Nanobody substitutions against cytochrome c oxidase assembly factor 5

The surface this nanobody covers on cytochrome c oxidase assembly factor 5, from Spizellomycetales, has three parts: a helical face bearing both hydrophobic and charged side chains, a short loop leading into another helix, and an acidic tail. Every structure and every effect on binding described here is a computed prediction, and none has been measured.

Target sequence: MPTCDHFYKALLTCLLKSPCVVEQRNTPRECLNPKYDENSVSPECRLAQRAYVECKTSIMNPRKRFRGPYGGRPPKEEDEEEI

Starting nanobody: QVQLQESGGGLVMTGGSLRLSCAVSGRTSSIKNNAWFRQAPGKEREFVSGMNWRVDFTYSADSVKDRFTISRDKTKNTVYLQMNSLKPEDTAVYYCAAGLPTLDSNILREDSNDYWGQGTQVTVSS

The predicted pose of the binder on its target:
Amino acid sequence: MPTCDHFYKALLTCLLKSPCVVEQRNTPRECLNPKYDENSVSPECRLAQRAYVECKTSIMNPRKRFRGPYGGRPPKEEDEEEI
Amino acid sequence: QVQLQESGGGLVMTGGSLRLSCAVSGRTSSIKNNAWFRQAPGKEREFVSGMNWRVDFTYSADSVKDRFTISRDKTKNTVYLQMNSLKPEDTAVYYCAAGLPTLDSNILREDSNDYWGQGTQVTVSS
């Protein structure tokens, strides 16, 4: 089954290292909010965020992605959380 | 449901080294982060070093970042804190902590850690 795990890990990594998390002590979920500017969450991390969202959106279109017995949304990876 | 047990504390001279261990047991599949905190007498508990289990991320407080290294042995479900170049101001009870979902927690914050060990004393003498 296709997954977005690679994109999720990339996003999580850049959020955890960001000033928003390490300096401002926000949670990674809070830092997804676009109110945090480029000094808090880098443009590169916003690209990773967009890539992950695009991957998740593509999986929600089963005609384009799925080949298994499950219709609709794929199972999440163990550590993956909804955004 | 999750138990944390620290070990490896003790008395050490200034400039010495210690390695703390944190054995993690119970329903460990839900744990995604580990952190070390410390509390000196009369002070608030403060963050020392932390790591994520899913990605290559570690972070240490500025006061220790060049001297302390956090690591993990997945096969033993054990988290370590290697403490080098110890100073008297490092004297404290060291606590291992663990947290749940990575997106909704920040390991640098005390209130984001759901599970705590009982602590191990580290005393650095001159």
């Amino acid at each position: 089954m296709p997954t977005c795990d690679h994109f999720y890990k990339a996003l999580l990594t850049c959020l955890l290292k960001s000033p928003c998390v390490v300096e401002q002590r926000n949670t990674p979920r809070e830092c997804l909010n676009p109110k945090y500017d480029e000094n808090s969450v880098s443009p590169e991390c916003r690209l990773a965020q967009r890539a992950y969202v695009e991957c998740k959106t593509s999986i929600m279109n089963p005609r384009k992605r799925f080949r298994g017995p499950y219709g609709g949304r794929p199972p999440k990876e163990e550590d993956e959380e909804e955004i | 449901q999750v138990q944390l047990q620290e070990s490896g504390g003790g008395l050490v001279m200034t400039g010495g080294s210690l390695r703390l261990s944190c054995a993690v047991s119970g329903r460990t599949s839900s744990i995604k982060n580990n952190a070390w905190f410390r509390q000196a007498p009369g002070k608030e508990r403060e963050f020392v070093s932390g790591m994520n289990w899913r990605v290559d991320f570690t972070y240490s407080a500025d006061s220790v970042k060049d001297r302390f290294t956090i690591s993990r042995d997945k096969t033993k479900n054990t988290v370590y804190l290697q403490m080098n170049s110890l100073k008297p101001e490092d004297t404290a009870v060291y606590y291992c902590a663990a947290g749940l979902p990575t997106l909704d927690s920040n390991i640098l914050r005390e209130d984001s850690n759901d599970y705590w060990g009982q602590g191990t004393q580290v005393t650095v003498s001159s």

Residues are numbered sequentially along each chain, not by an antibody scheme. The nanobody's CDR2 lies along the target's helical face, from D5 to V22. Its CDR3 reaches the same face, the stretch from R25 to R29, and E81 in the tail. Each trial makes one substitution in the current lead, which at first is the starting nanobody.

Is the S105→D variant worth synthesizing if the goal is tighter binding? No, it is predicted to bind worse. Binder S105, in CDR3, only grazes target T27 and P28, and aspartate does the same. The differences appear nearby: binder L103 gains contact with target Y8, but binder T102 leaves target L12, and both T102 and L103 lose their backbone hydrogen bonds to target E81. The loop seems to accommodate the larger, charged side chain at the expense of its other contacts.

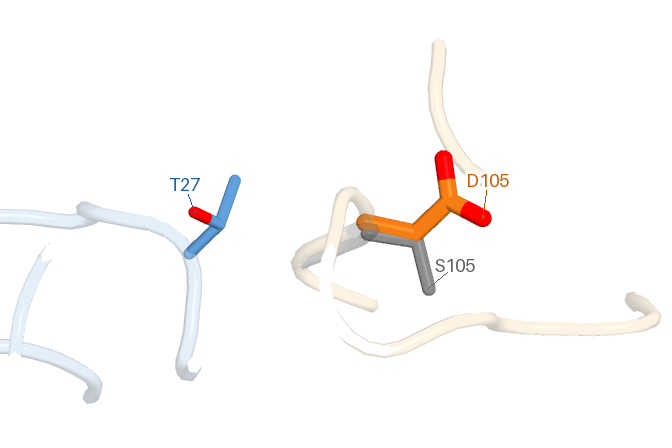
Binder S105→D beside target T27, with the old side chain in gray, the new one in orange and the target in blue. Each close-up shows one of several predicted models, with close polar atoms joined by dashes; some don't hold up in repeat predictions, and the text doesn't count them.

How does L108→W change affinity for the target? It is predicted to lower it. Binder L108, in CDR3, rests against target V22 and R25, whereas tryptophan keeps only R25. Binder N106 picks up target T27, but binder R54 loses a hydrogen bond to the backbone of target D79. Leucine's shape probably lets it meet both residues in a way that a broad, rigid ring cannot.

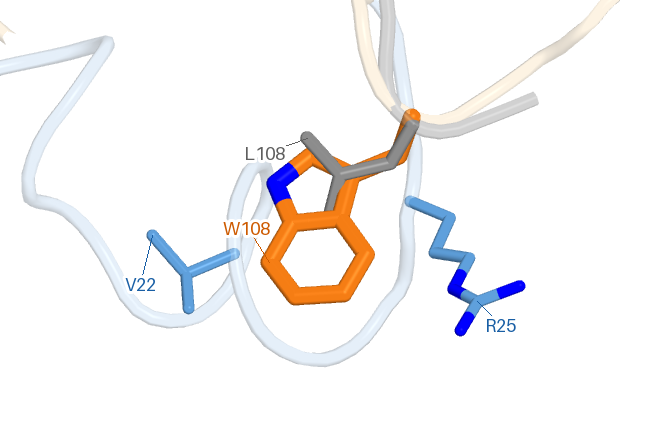
Binder L108→W with target V22 and R25.

What does L103→Y do to binding? It leaves predicted binding about as it is. Binder L103, in CDR3, touches target R29 and E81 and hydrogen-bonds to both through its backbone. Tyrosine keeps the backbone-to-backbone bond with R29 and lies against target P28, R29 and I83, giving up E81. Binder R54 also loses its salt bridge to target D79. The gains and losses appear to balance, and the current lead keeps leucine.

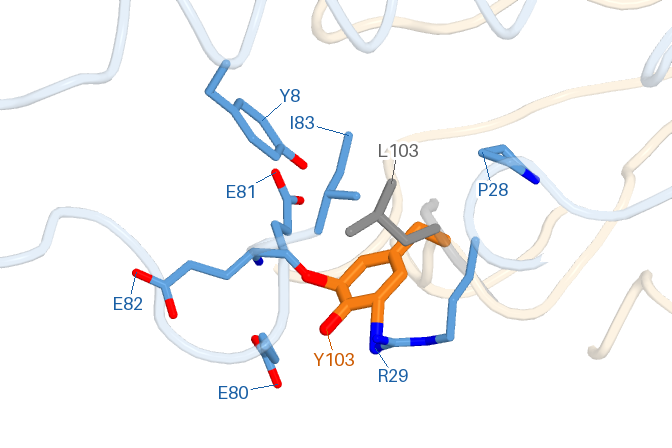
Binder L103→Y among target P28, R29, E81 and I83.

Does the R54→I variant bind less or more avidly than the current lead? About equally, in the model. Binder R54, in CDR2, forms salt bridges with target D5 and D79 and lies against Y8 and K9, which puts its positive charge close to that of K9. Isoleucine touches target K9, L12 and D79 without any salt bridge, and binder N106 and R109 lose hydrogen bonds to the backbone of target R25. Relief of the repulsion from K9 may offset these losses. Arginine stays.

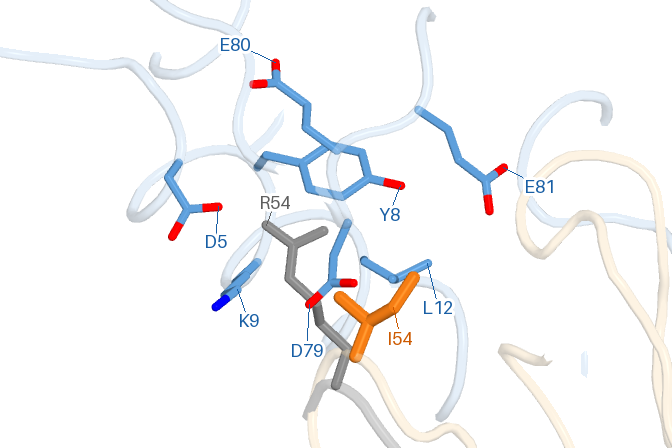
Binder R54→I near target D5, Y8, K9, L12 and D79.

Would dropping S105→P from the panel mean missing a better binder? No, its predicted binding is far worse. Serine sits at the edge of target T27 and P28, but with proline the model cannot place the nanobody reliably, so there are no new contacts to compare. Proline restricts backbone rotation and removes an amide hydrogen, and it may deny CDR3 the shape it needs.

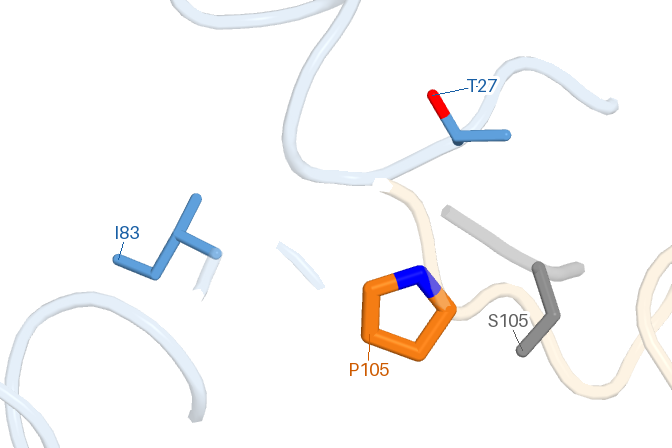
Binder S105→P with target T27 and I83.

For tighter binding, is N52→D worth making? No, it is expected to bind worse. Binder N52, in CDR2, lies against target L16, while aspartate finds no lasting contact and the nanobody shifts. Binder V55 now meets target Y8 and binder F57 meets K9 and L12, but binder R54 loses its close contacts with Y8 and D79. The two side chains are almost the same size, so the likely cause is a negative charge beside a hydrophobic leucine, where shedding water is costly.

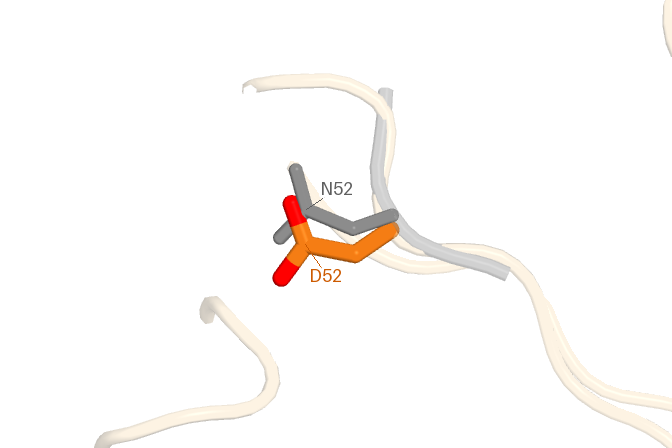
Binder N52→D with the two designs superimposed and no target residue close enough to draw.

What is the effect of Y59→L on affinity? The prediction leaves it essentially unchanged. Binder Y59, in CDR2, touches target V22, and so does leucine. Neither the ring nor the hydroxyl seems essential, provided a hydrophobic surface still meets the valine. With nothing gained, tyrosine remains.

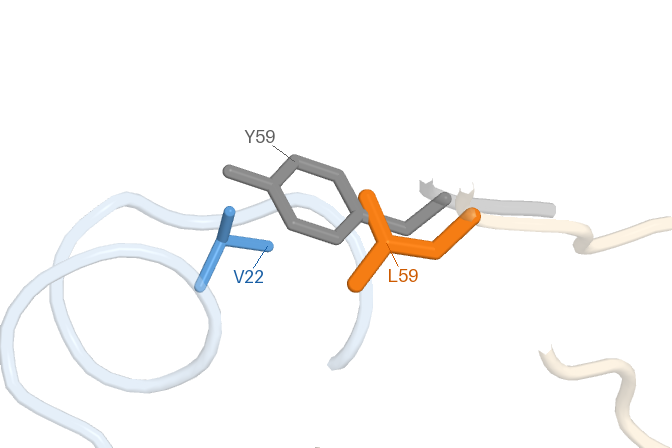
Binder Y59→L beside target V22.

Briefly, how does R54→N alter binding? It makes little computed difference. Asparagine replaces arginine's salt bridges to target D5 and D79 with a hydrogen bond and close contact to D79 alone. Binder L103 gains contacts with target T27 and I83, while binder T102 loses target L12 and binder N106 loses a hydrogen bond to target R25. As with isoleucine, removing the charge costs little overall, which suggests that the salt bridges are worth less than they look. The substitution is not kept.

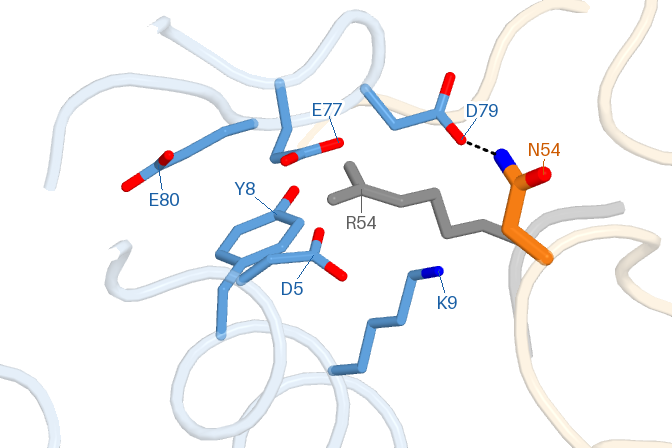
Binder R54→N near target D5, Y8, K9 and D79.

Compared with the current lead, does the S105→G variant hold the target less or more avidly? More avidly, by prediction, and it becomes the current lead. Glycine only skims target T27 and P28, just as serine does, so the contacts do not explain the gain. Taken with aspartate and proline, it suggests that this part of CDR3 prefers minimal bulk and a backbone free to adopt angles that other residues resist.

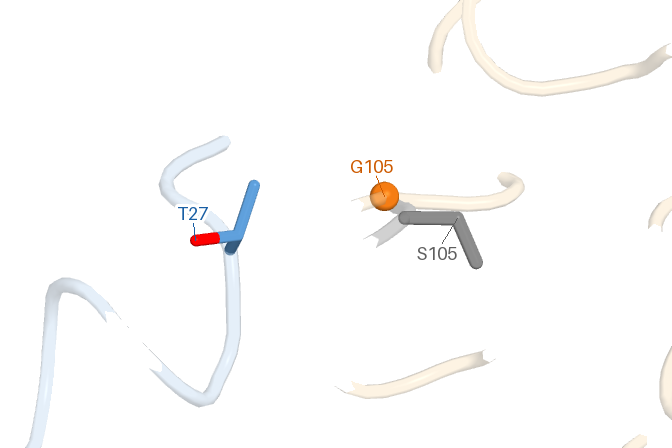
Binder S105→G beside target T27.

If V55→I is left off the panel, is a better binder lost? No, predicted binding declines. In the current lead, binder V55 of CDR2 sits against target K9, L12 and T13. Isoleucine keeps all three and adds L16, but binder F57 loses target V22. The space against the helix may already be filled by valine, so that one extra carbon nudges its neighbors out of place.

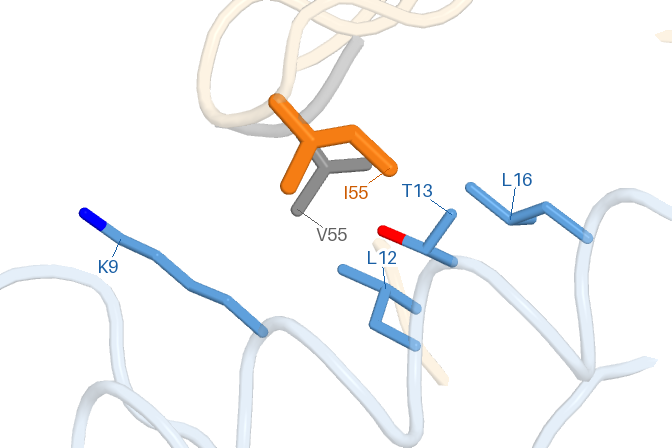
Binder V55→I against target K9, L12, T13 and L16.

Does D56→E merit synthesis as a tighter binder? Probably not, since modelled binding looks unchanged. Binder D56, in CDR2, just brushes target K17, and glutamate brushes both T13 and K17. The longer acid still forms no salt bridge with the lysine, so the position appears peripheral. Aspartate is retained.

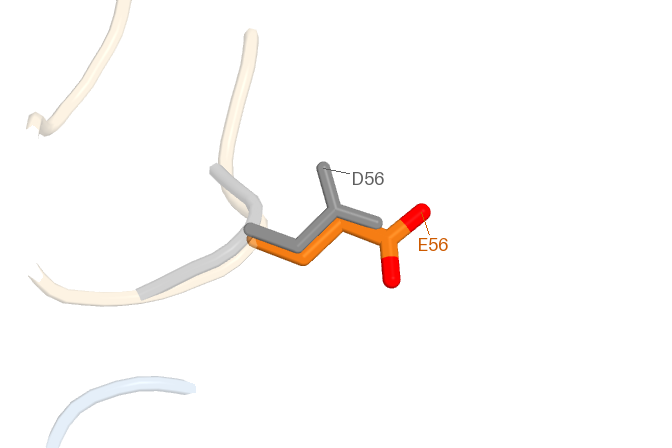
Binder D56→E, with no target residue close enough to draw.

How does affinity respond to V55→H? It is predicted to fall sharply. Valine nestles against target K9, L12 and T13, whereas the histidine variant yields no trustworthy bound arrangement. A larger, more polar ring is probably a poor match for this spot. That agrees with the isoleucine result, and both point to limited room.

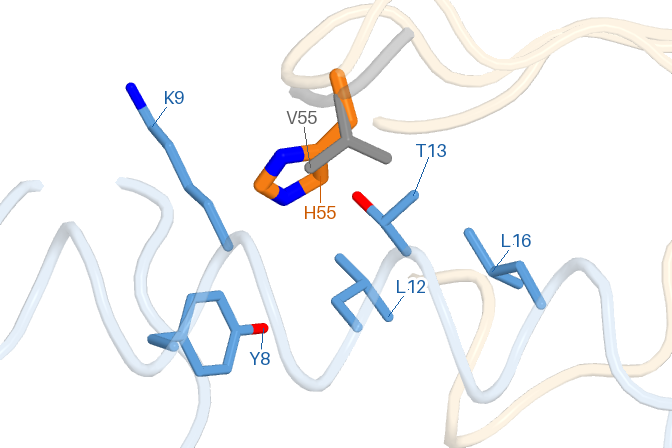
Binder V55→H, overlaid on the earlier design's pose, with target Y8, K9, L12, T13 and L16.

Put simply, how does L108→V affect binding? It erodes it, according to the model. Valine stays against target R25 and makes a backbone hydrogen bond to it, but does not reach V22 as leucine does. A smaller and a larger replacement have now both lost V22 and both fared worse, which suggests that spanning the two target residues is what matters.

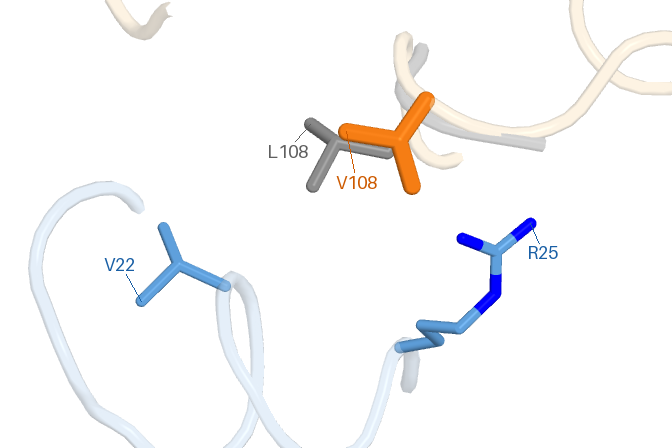
Binder L108→V with target V22 and R25.

Is the L103→M variant a less or more avid binder than the current lead? Neither, as the two are predicted to be about equal. Leucine now touches target R29, E81 and I83. Methionine spreads over target Y8, P28, R29, L32 and E81 and keeps the backbone bond with R29, but loses I83 and the hydrogen bond to E81. As with tyrosine, a different set of contacts brings no net gain, so this site seems to accept several large, mostly nonpolar shapes. Leucine stays.

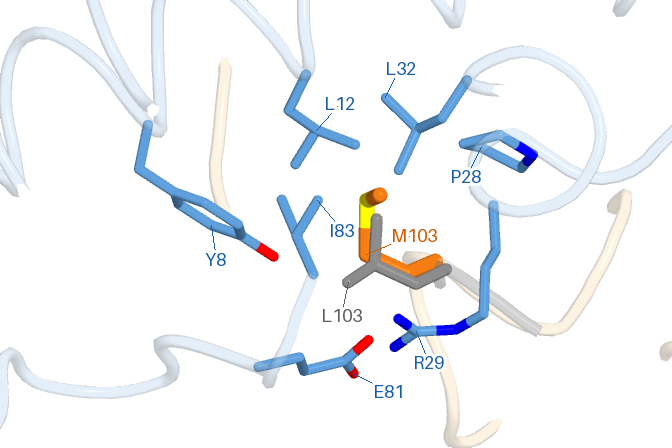
Binder L103→M among target Y8, P28, R29, L32, E81 and I83.

Would discarding Y59→Q mean overlooking a better binder? No, binding is expected to weaken. Glutamine still touches target V22, as tyrosine does, but binder F57 loses its own contact with that valine. Since leucine is tolerated here, the likely drawback is the polar amide, which may disturb the hydrophobic cluster around V22.

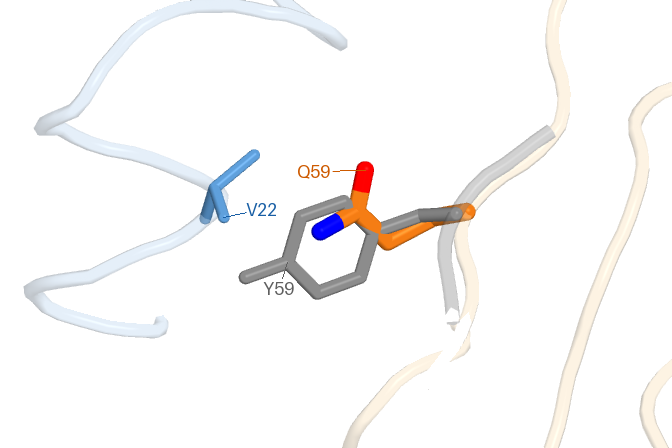
Binder Y59→Q beside target V22.

With tighter binding in mind, is R54→S worth preparing? Probably not, because computed binding is about the same. Serine touches only target D79, giving up the salt bridges and the contacts with target Y8 and K9, and also removing the like charge beside K9. Three quite different replacements now match arginine, which implies that its attractions and penalties roughly cancel. The current lead is unchanged.

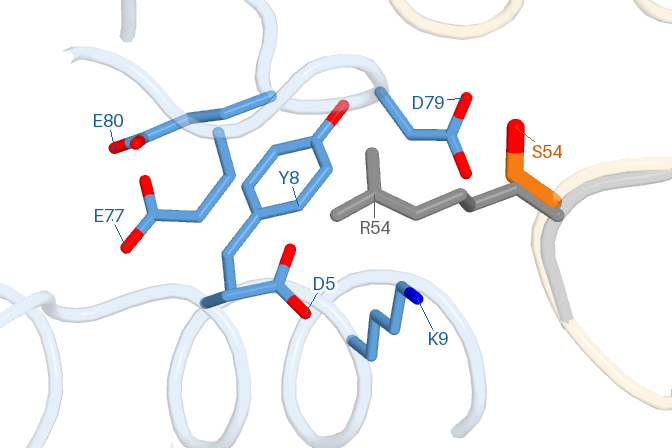
Binder R54→S near target D5, Y8, K9 and D79.

What does P101→S do to affinity? It is predicted to raise it, and serine joins G105 in the current lead. Binder P101, in CDR3, scarcely meets target E81, whereas serine hydrogen-bonds to it. Binder R54 gains contact with target L12 and binder T102 with L16, while binder K32 and R54 lose contacts with target D79, including the salt bridge from R54. Proline has no hydrogen-bond donor to offer a glutamate, so the new bond is a plausible cause, though a freer backbone may also help.

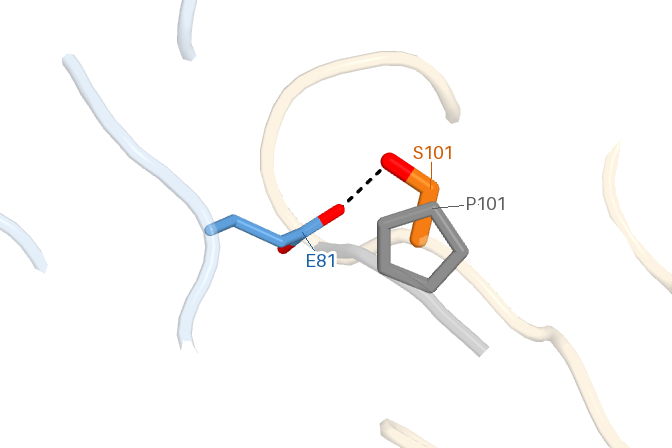
Binder P101→S beside target E81.

In short, how does L103→R change binding? It severely erodes predicted binding. Leucine lies among target R29, E81 and I83, but with arginine the model finds no dependable docking position. Although the acidic tail is close, so is the positive charge of R29. Because tyrosine and methionine both fit, charge is a likelier explanation than size alone.

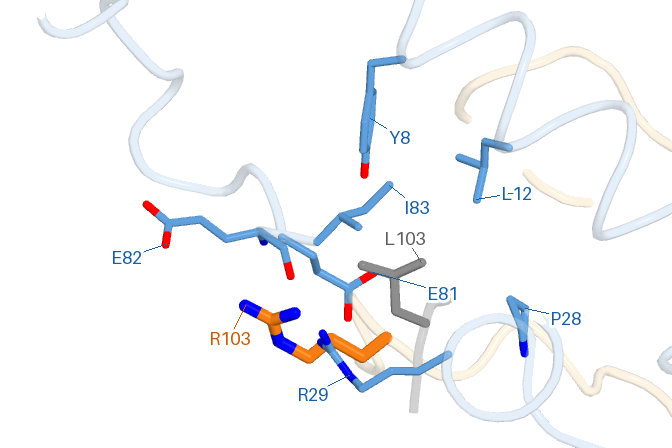
Binder L103→R, overlaid on the earlier design's pose, with target P28, R29, E81 and I83.

The best design overall carries S105→G and P101→S. It is predicted to bind far better than the starting nanobody, and its interface is modelled with confidence.

Final nanobody: QVQLQESGGGLVMTGGSLRLSCAVSGRTSSIKNNAWFRQAPGKEREFVSGMNWRVDFTYSADSVKDRFTISRDKTKNTVYLQMNSLKPEDTAVYYCAAGLSTLDGNILREDSNDYWGQGTQVTVSS

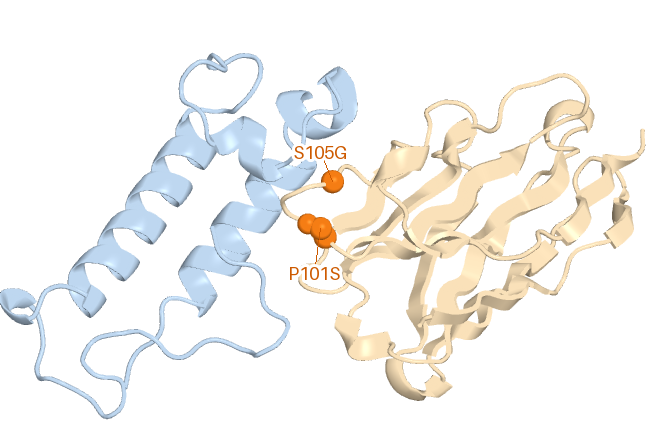
The whole final complex, with the target in pale blue, the binder in pale orange and the side chains that differ from the start as orange spheres.

Along the target's helical face, the predictions favor a close, largely hydrophobic fit. Binder V55 suits target K9 and L12, neutral N52 suits L16, and binder F57, Y59 and L108 surround target V22. Position 59 accepts tyrosine or leucine, while position 108 does best with leucine, which spans target V22 and R25. Position 54 tolerates varied side chains despite arginine's salt bridges, and position 56 takes either acid.

Toward the target's loop and tail, the predictions favor serine at binder position 101 to hydrogen-bond with target E81, a large uncharged residue at 103 with its backbone bonded to target R29, and glycine at 105. Binder D104 pairs with target R29, N106 and R109 bond to the target's backbone, and T102 covers target L12 and L16, although these residues and F57 are not varied in any trial. The changes to avoid are extra bulk at 55, a negative charge at 52 or 105, a polar amide at 59, a side chain at 108 that misses target V22, arginine at 103 and proline at 105.